The target is a DUF3168 domain-containing protein, and the sequence used here may be a single domain of it. Its binding site spans a helix, an adjacent strand and the surrounding loops. The binder is a helical miniprotein of 87 residues. Every structure and effect described here comes from computational prediction rather than measurement.

Target sequence: MSAIVYPRMEVLQSLYELTADITPNRFITTRPNAVGEQMEEFLLIRISQSMDEWGNVCQFSTGQIAVFARDVQGGLENTLMLERMQSAVMGIFGKERVINTPIYTAWEPRLLPGGSDSAGFHSLIIQFRLQIK

Starting binder sequence: SDEEYFKQAEENLDEYVEKEGVPDEQKEFVEQNADELIESYSDFLTEKDIKILRKAREAAEKGESSPDISKAMLIFQRAFVLKARRQ

Predicted structure:
Amino acid sequence: MSAIVYPRMEVLQSLYELTADITPNRFITTRPNAVGEQMEEFLLIRISQSMDEWGNVCQFSTGQIAVFARDVQGGLENTLMLERMQSAVMGIFGKERVINTPIYTAWEPRLLPGGSDSAGFHSLIIQFRLQIK
Amino acid sequence: SDEEYFKQAEENLDEYVEKEGVPDEQKEFVEQNADELIESYSDFLTEKDIKILRKAREAAEKGESSPDISKAMLIFQRAFVLKARRQ
């Protein structure tokens, strides 16, 4: 029996690389645990993976790329930075609004509200459908 | 600056775990993916990293909130960064 293939890691790696031109501050699954004063923005990349009733990995799931921007004065949302970042993330899906690779398809990106956090950031969420091949 | 982040993140780890705990999504992620990281990303892991990943997987399987799980998340992130640089 050959080794089990875990495409979730490869999908995360691909999304990490596709967002390289947007920001160097890109994180997988969990937000950064050290946010210095110089970090004005970051991305959080997450995908889900579900199993069917027989324990097989389901090929259809959901992914999210959350954009975070440090609040401006008075704890206010940095709307300019958030708009710039969400537009850049939407752009990785191209004009056809789909990322199609040999290992996955990601499509139907939708902008969802995020929120504020205790670390002085506000967020927006780009949620998309995911097919793992 | 990646090295500066990881150094700061490692120094901040105990405080982070004390304040934030170990979220269930970290436990699930480590439980599901630690073996793949060890097997497929070994070029980007030290022997110390592998020992931490194994401890973290065992803790996650038991539902325990071990700091090792948070350490594992840093190891995952560093491995992704290093692999992206090599490509």

The target's helix presents Met9, Leu12, Gln13 and Tyr16, while the strand from Arg26 to Ile28 leads into a loop bearing Thr29, Thr30 and Asn33, with Arg46 nearby. The starting design, which is the initial running best, meets this surface with its first, second and fourth helices. All replacements are made in the binder.

Mutant 1 changes asparagine 12 to arginine and methionine 73 to glutamate, and the result is predicted to be a much weaker binder. In the starting design, Asn12 hydrogen-bonds to the backbone of target Asn33, and Met73 lies against target Thr29 and Thr30. The mutant cannot be placed reliably on the target. A long arginine may be unable to reproduce the hydrogen bond, and glutamate may be costly to bury, but the two effects cannot be separated.

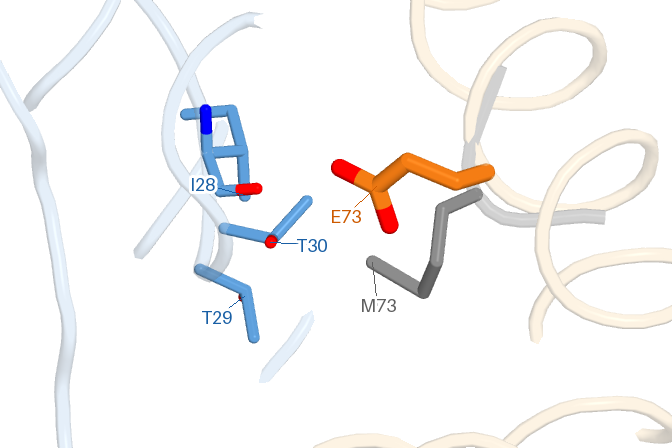
Methionine 73 to glutamate, overlaid on the earlier pose near target Ile28, Thr29 and Thr30, with old side chains gray, new ones orange and target residues blue in all close-ups. Each close-up shows one of several predicted models, with close polar atoms joined by dashes; the discussion ignores those that don't recur across predictions.

After mutant 2 changes glutamine 77 to asparagine and valine 81 to methionine, the binder is expected to hold the target more tightly than the running best does. Asn77 keeps the contact with target Phe27 and the hydrogen bond to the Ile28 backbone, giving up the one to Arg26. Residue 81 only grazes target Tyr16 in either form. Elsewhere, binder Leu37 gains target Met9 and binder Phe80 gains target Tyr16, while binder Tyr5 loses its contacts with Asn33 and Ala34. The shorter amide may let the helices settle closer to the target's hydrophobic residues. Both replacements are carried forward.

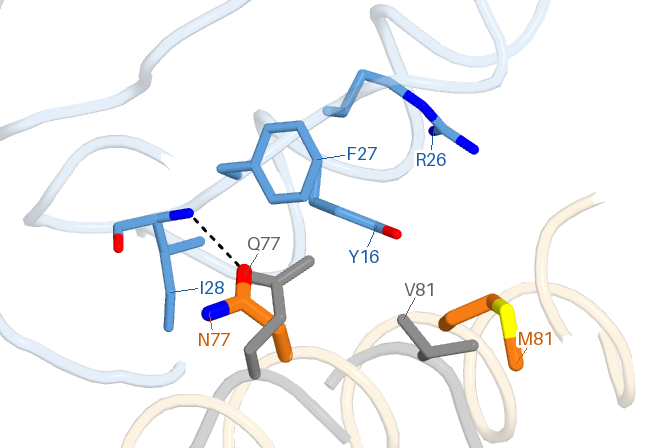
Glutamine 77 to asparagine and valine 81 to methionine, with target Tyr16, Arg26, Phe27 and Ile28.

With phenylalanine 29 to glutamate, glutamine 32 to valine and glutamine 87 to histidine in place, mutant 3 has far weaker predicted binding than the running best. No dependable pose emerges. Phe29 had rested on target Leu12, Ile28 and Thr29, whereas the two glutamines contributed little contact in that model. A charge on this largely nonpolar patch is the likeliest cause, although it is not tested alone.

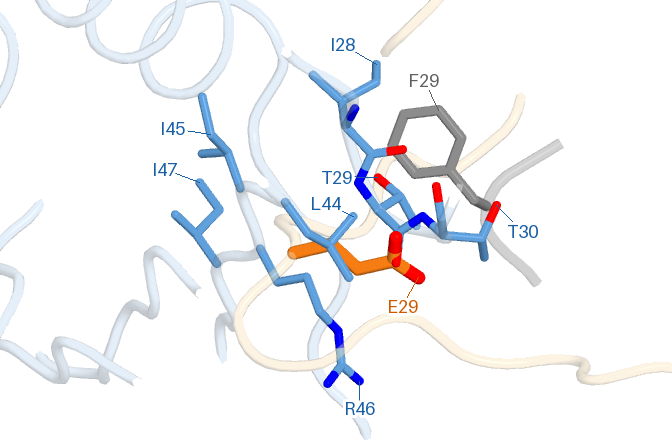
Phenylalanine 29 to glutamate, overlaid on the earlier pose near target Ile28, Thr29, Thr30 and Arg46.

Mutant 4, phenylalanine 29 to arginine with lysine 83 to threonine, is a probable large impairment. The binding geometry again becomes uncertain. Arginine puts the opposite charge where the ring met target Leu12 and Ile28, and threonine may be too short to reach target Gln13 as Lys83 did. Together with mutant 3, this suggests that neither charge suits position 29.

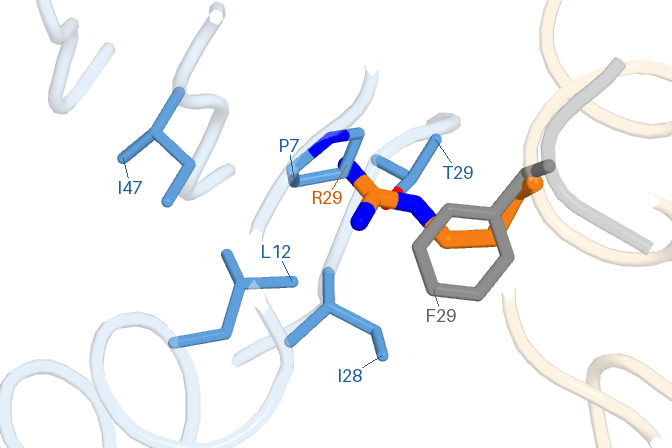
Phenylalanine 29 to arginine, overlaid on the earlier pose near target Pro7, Leu12, Ile28 and Thr29.

For mutant 5, which changes tyrosine 16 to glutamate, phenylalanine 29 to isoleucine and glutamate 36 to tyrosine, binding is expected to fall sharply. Previously, binder Tyr16 covered target Asn33, and binder Glu36 touched target Met9 while lying near the like-charged Glu10. The mutant has no trustworthy pose, despite removing that possible repulsion. Isoleucine is hydrophobic but smaller than phenylalanine and branched near the backbone, so shape may matter at position 29, though either other replacement could be responsible.

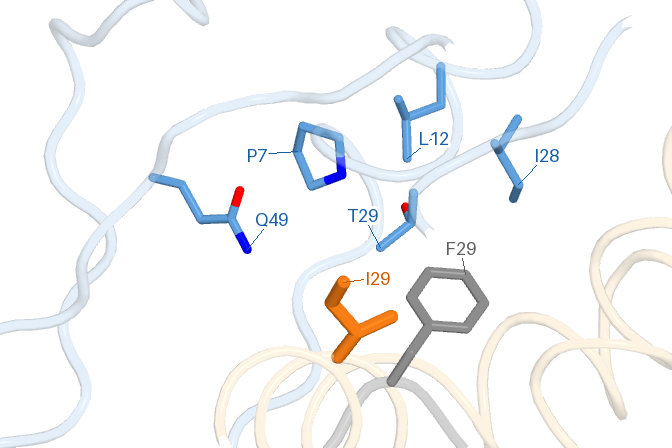
Phenylalanine 29 to isoleucine, with target Pro7, Leu12, Ile28 and Thr29.

Swapping glutamine 8 to asparagine, glutamine 26 to glutamate and serine 40 to asparagine makes mutant 6 a stronger binder in the model. Glu26 lies against target Thr30 and hydrogen-bonds to it, as Gln26 did. Residue 8 shifts its glancing contact from target Gly36 to Ala34, residue 40 still has no consistent partner, and binder Tyr5 regains target Ala34. A carboxylate may accept the threonine's hydrogen bond better than an amide does, but these small differences do not clearly explain the gain. All three replacements enter the running best.

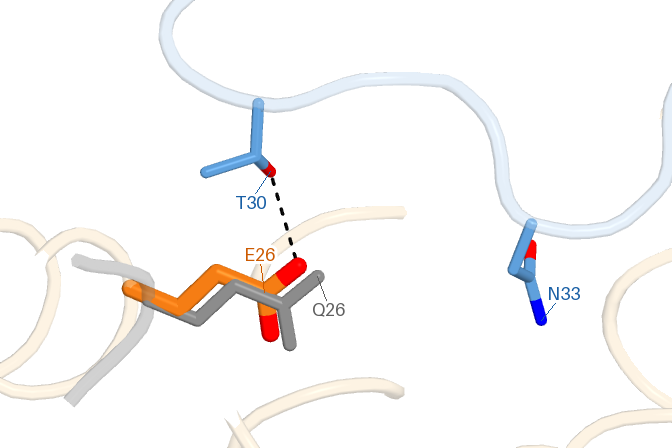
Glutamine 26 to glutamate, with target Thr30 and Asn33.

After tyrosine 5 to valine and methionine 81 to valine, mutant 7 is predicted to hold the target far more loosely than the running best does. Its position on the target is unresolved. Tyr5 had spread across target Phe27, Pro32 and Ala34, a surface that valine is probably too small to cover. Since the starting design docks with Val81, the missing ring is the more plausible cause.

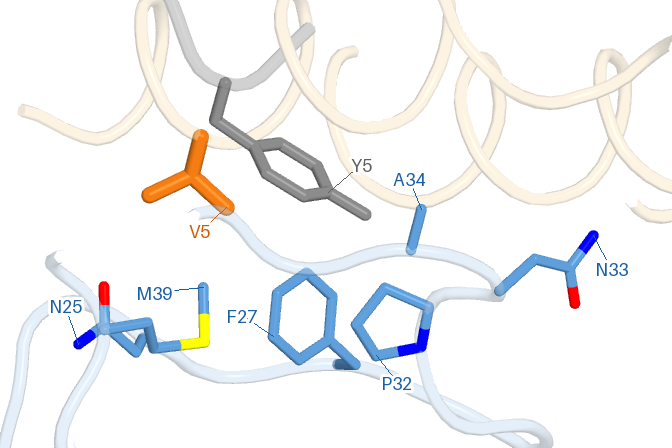
Tyrosine 5 to valine, with target Phe27, Pro32, Ala34 and Met39.

With tyrosine 16 to tryptophan, glutamate 26 to lysine and glutamate 28 to arginine in place, modelled binding of mutant 8 is much weaker. Trp16 keeps target Asn33 and adds Ala34, which binder Tyr5 loses. Lys26 still touches target Thr30 but hydrogen-bonds to Asn33 instead, and residue 28 remains without a regular partner. The lost Thr30 hydrogen bond may contribute, as may two charge reversals on a helix that approaches target Arg46.

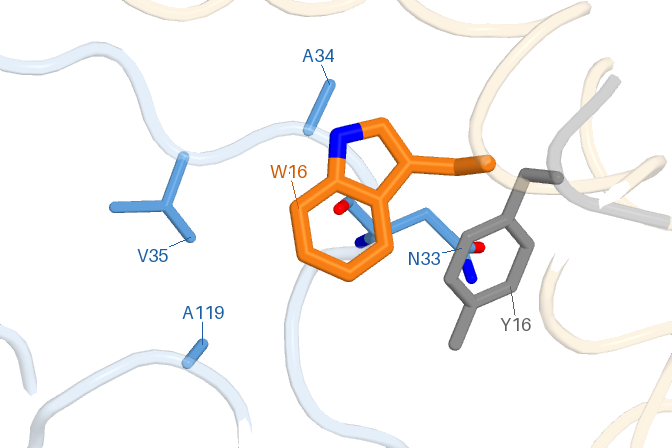
Tyrosine 16 to tryptophan, with target Asn33, Ala34 and Val35.

Mutant 9, asparagine 77 to arginine alone, is a probable impairment. Asn77 contacts target Phe27 and hydrogen-bonds to the Ile28 backbone. Arg77 gives up both and bonds to the backbone and side chain of target Thr30, while binder Tyr5 loses Ala34. The long side chain apparently overshoots the strand, and its new hydrogen bonds do not make up the difference.

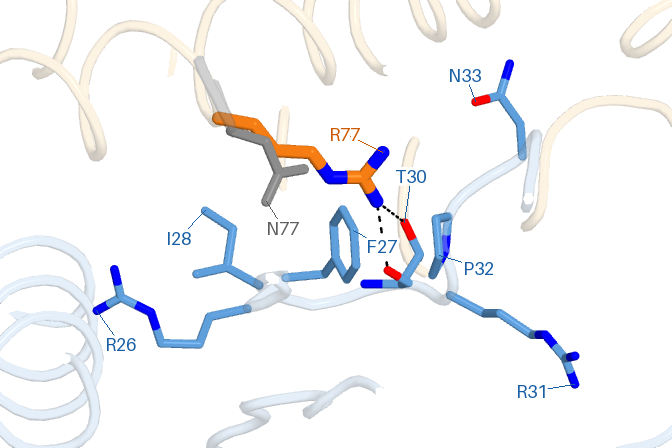
Asparagine 77 to arginine, with target Phe27, Ile28 and Thr30.

For mutant 10, combining asparagine 33 to tyrosine, phenylalanine 80 to histidine and lysine 83 to asparagine, the model expects binding to drop steeply. It finds no convincing arrangement for the complex. Phe80 had bridged the target's helix and strand, touching Met9, Leu12, Gln13, Tyr16 and Ile28, and the smaller, more polar histidine probably fills that space poorly. Binder Asn33 and Lys83 had contacted target Met9 and Gln13 respectively, so their replacement may also count.

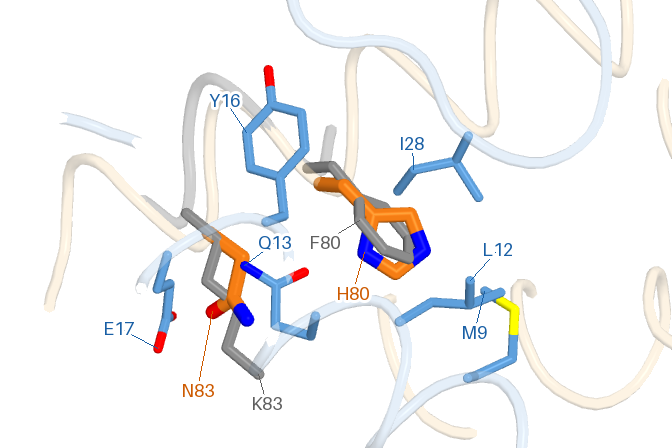
Phenylalanine 80 to histidine and lysine 83 to asparagine, with target Met9, Leu12, Gln13, Tyr16 and Ile28.

Swapping glutamate 26 to glutamine and asparagine 77 to glutamine restores two starting residues and leaves mutant 11 a weaker predicted binder than the running best. Gln26 keeps the contacts with target Thr30, Gln77 recovers its hydrogen bond to the Arg26 backbone, and binder Gln87 gains one to target Glu17. Extra hydrogen bonds therefore need not improve a design. The result supports Glu26 and Asn77 as a pair, without showing which matters or why.

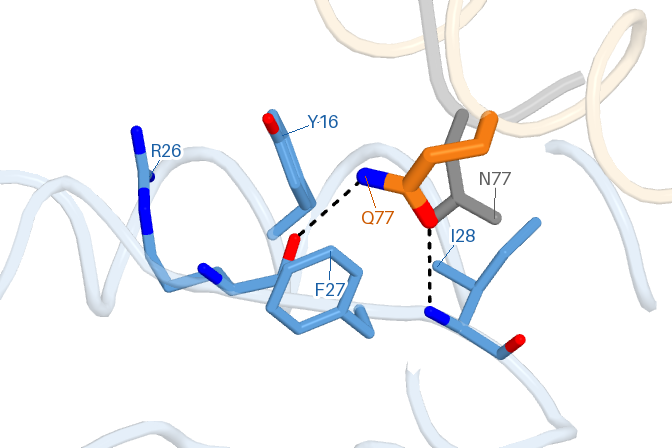
Asparagine 77 to glutamine, with target Tyr16, Arg26, Phe27 and Ile28.

After leucine 13 to glutamine, glutamine 32 to leucine and methionine 81 to tryptophan, mutant 12 is expected to hold on more loosely than the running best. In the running best, Gln32 hydrogen-bonds to target Arg8, whereas Leu32 cannot and only brushes Arg8, Gln49 and Met51. Residues 13 and 81 stay at the fringe, near target Asn33 and Tyr16 respectively. The lost polar contact is a reasonable explanation, though the other replacements could affect the binder's own packing.

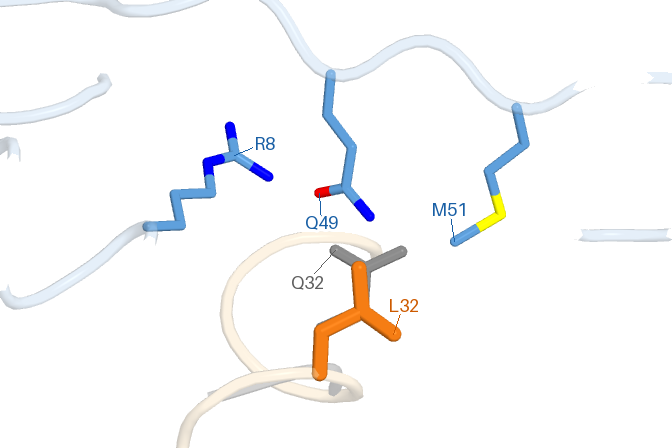
Glutamine 32 to leucine, with target Arg8, Gln49 and Met51.

With glutamate 25 to tyrosine, methionine 73 to phenylalanine and alanine 84 to tyrosine in place, computed binding of mutant 13 is far weaker. No well-defined complex results. Glu25 had formed a salt bridge with target Arg46 while lying against Thr29 and Thr30, Met73 had skimmed Ile28 and those threonines, and Ala84 had sat against target Tyr16. The mutant removes the charge pair and adds three rings that may crowd the interface.

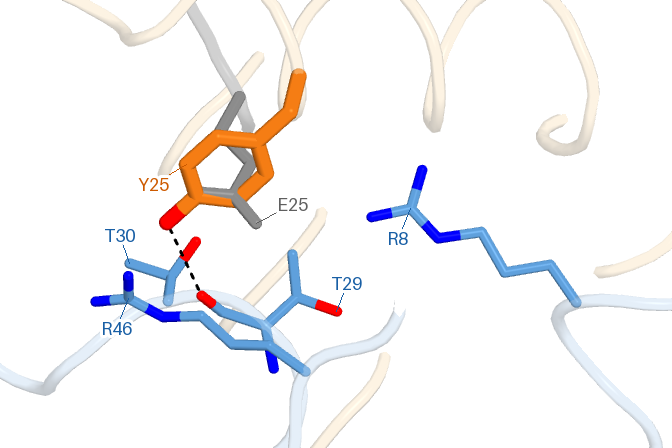
Glutamate 25 to tyrosine, with target Thr29, Thr30 and Arg46.

Mutant 14, phenylalanine 29 to glutamine alone, is a probable large impairment. Phe29 contacts target Arg8, Leu12, Ile28 and Thr29, but Gln29 retains only Thr29, to which it hydrogen-bonds. Binder Glu25 also loses its hold on Thr29 and Thr30, while binder Gln87 gains a hydrogen bond to target Glu17. This isolates the importance of Phe29. Consistent with the glutamate, arginine and isoleucine mutants, the patch appears to need a large, flat, nonpolar side chain.

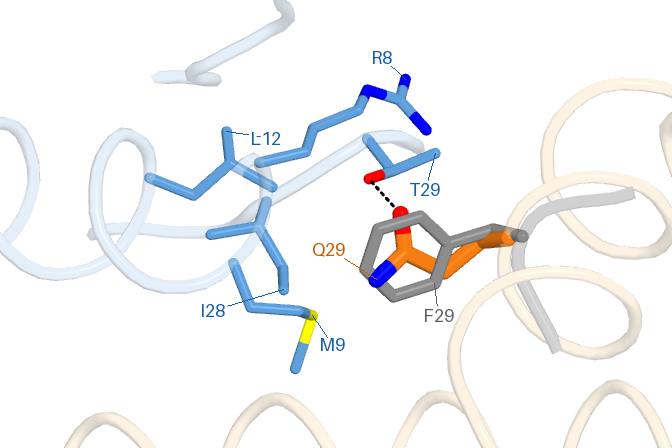
Phenylalanine 29 to glutamine, with target Arg8, Leu12, Ile28 and Thr29.

For mutant 15, glutamate 25 to arginine with phenylalanine 76 to methionine, binding is predicted to fall markedly. Arg25 lies against target Arg46, replacing a salt bridge with a pair of like charges, and Met76 does not maintain the contact that Phe76 made with target Met9. Both changes look unfavorable, and their shares are unknown.

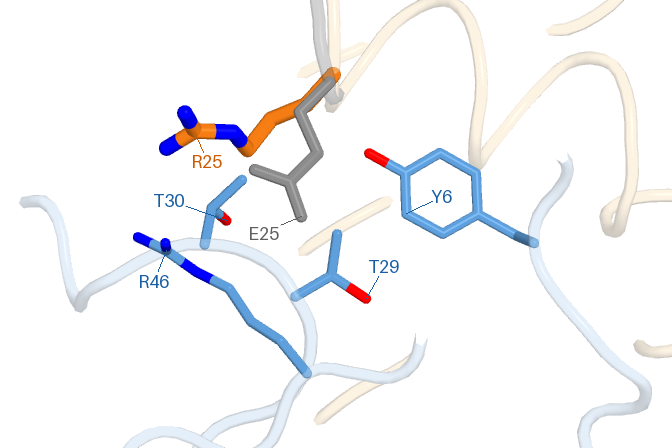
Glutamate 25 to arginine, with target Thr29, Thr30 and Arg46.

Swapping tyrosine 5 to methionine, asparagine 8 to tyrosine and phenylalanine 80 to aspartate gives mutant 16, modelled as a much weaker binder. It lacks a credible docked position. Asn8 was peripheral, but Tyr5 covered target Phe27 and Pro32, and Phe80 sat among Met9, Leu12, Tyr16 and Ile28. Losing both rings and placing a carboxylate in that hydrophobic cluster probably accounts for the result.

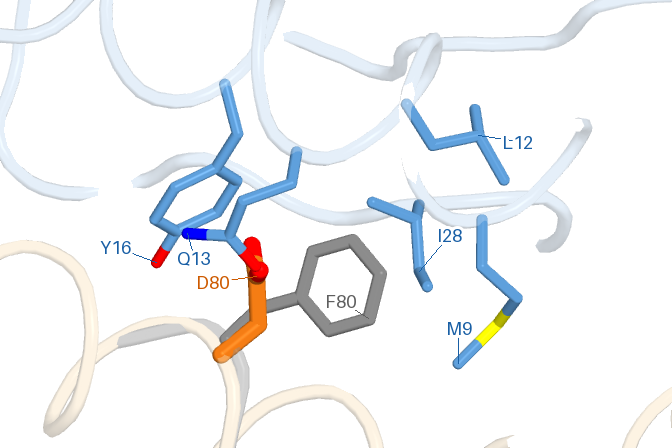
Phenylalanine 80 to aspartate, overlaid on the earlier pose near target Met9, Leu12, Gln13, Tyr16 and Ile28.

After glutamate 25 to glycine alone, mutant 17 is expected to hold the target more loosely than the running best does. The salt bridge to target Arg46 and the contact with Thr30 disappear, leaving a faint touch on Thr29. Glycine may also destabilize the helix. The loss is milder than in the tyrosine and arginine mutants, although those carry additional replacements.

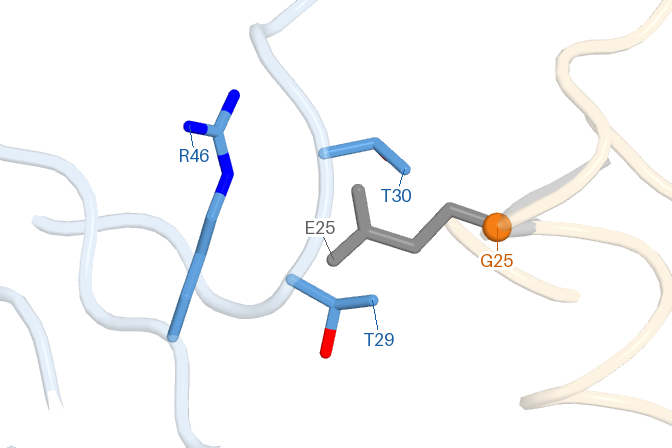
Glutamate 25 to glycine, with target Thr29, Thr30 and Arg46.

With aspartate 2 to methionine in place, predicted binding of mutant 18 is stronger than for the running best. Asp2 had no lasting contact, whereas Met2 lies on target Pro24, Asn25 and Phe27. The second helix also adjusts: Phe29 exchanges target Arg8 for Tyr6, Gln32 trades its hydrogen bond to Arg8 for bonds to the Ile4 and Tyr6 backbones, and binder Asn33 leaves target Met9. The flexible, nonpolar methionine probably helps by covering surface that aspartate left unused. It is carried forward.

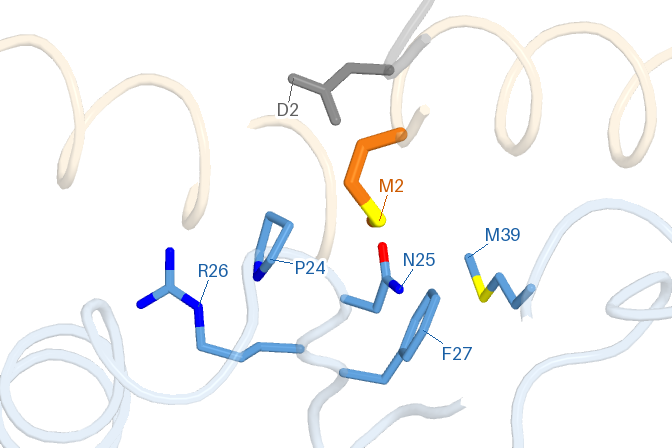
Aspartate 2 to methionine, with target Pro24, Asn25 and Phe27.

Mutant 19, glutamate 4 to serine, probably makes no difference to binding. Glu4 has no persistent partner, and Ser4 makes only marginal contact with target Gln38, so little is lost or gained. The replacement is not retained.

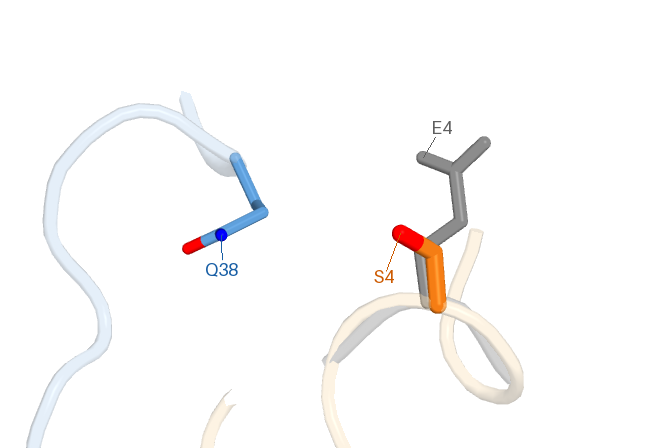
Glutamate 4 to serine, with target Gln38.

The overall best is mutant 18, which has a confidently modelled interface and is predicted to bind far better than the starting design. It differs from that design at Met2, Asn8, Glu26, Asn40, Asn77 and Met81.

Final binder sequence: SMEEYFKNAEENLDEYVEKEGVPDEEKEFVEQNADELIENYSDFLTEKDIKILRKAREAAEKGESSPDISKAMLIFNRAFMLKARRQ

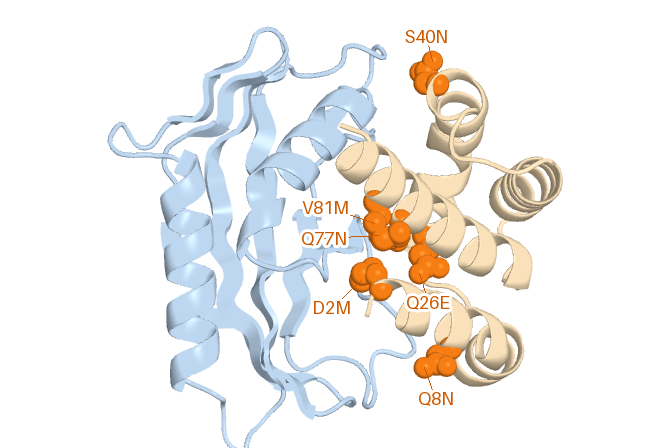
The final complex, with the target pale blue, the binder pale orange and the side chains that differ from the start shown as orange spheres.

The predictions favor a binder that covers this target's nonpolar patches with aromatic rings. Phe29, on target Leu12, Ile28 and Thr29, has the most direct support. Phe80 between the target's helix and strand, and Tyr5 on target Phe27 and Pro32, also appear central, though they are only replaced in combination. Methionine at position 2 extends the covered surface to target Pro24 and Asn25, while binder Leu37, Tyr41 and Phe76 surround target Met9.

Around these contacts, the models prefer polar side chains of suitable charge and length: glutamate at 25 for target Arg46, a hydrogen-bond acceptor such as glutamate at 26 for Thr30, a short amide at 77 for the Ile28 backbone, and glutamine at 32 for the backbone of Ile4 and Tyr6. They disfavor smaller or polar substitutes for the three central rings, positive charge at 25 or 77 and possibly 26, and new hydrogen bonds gained at the expense of hydrophobic packing.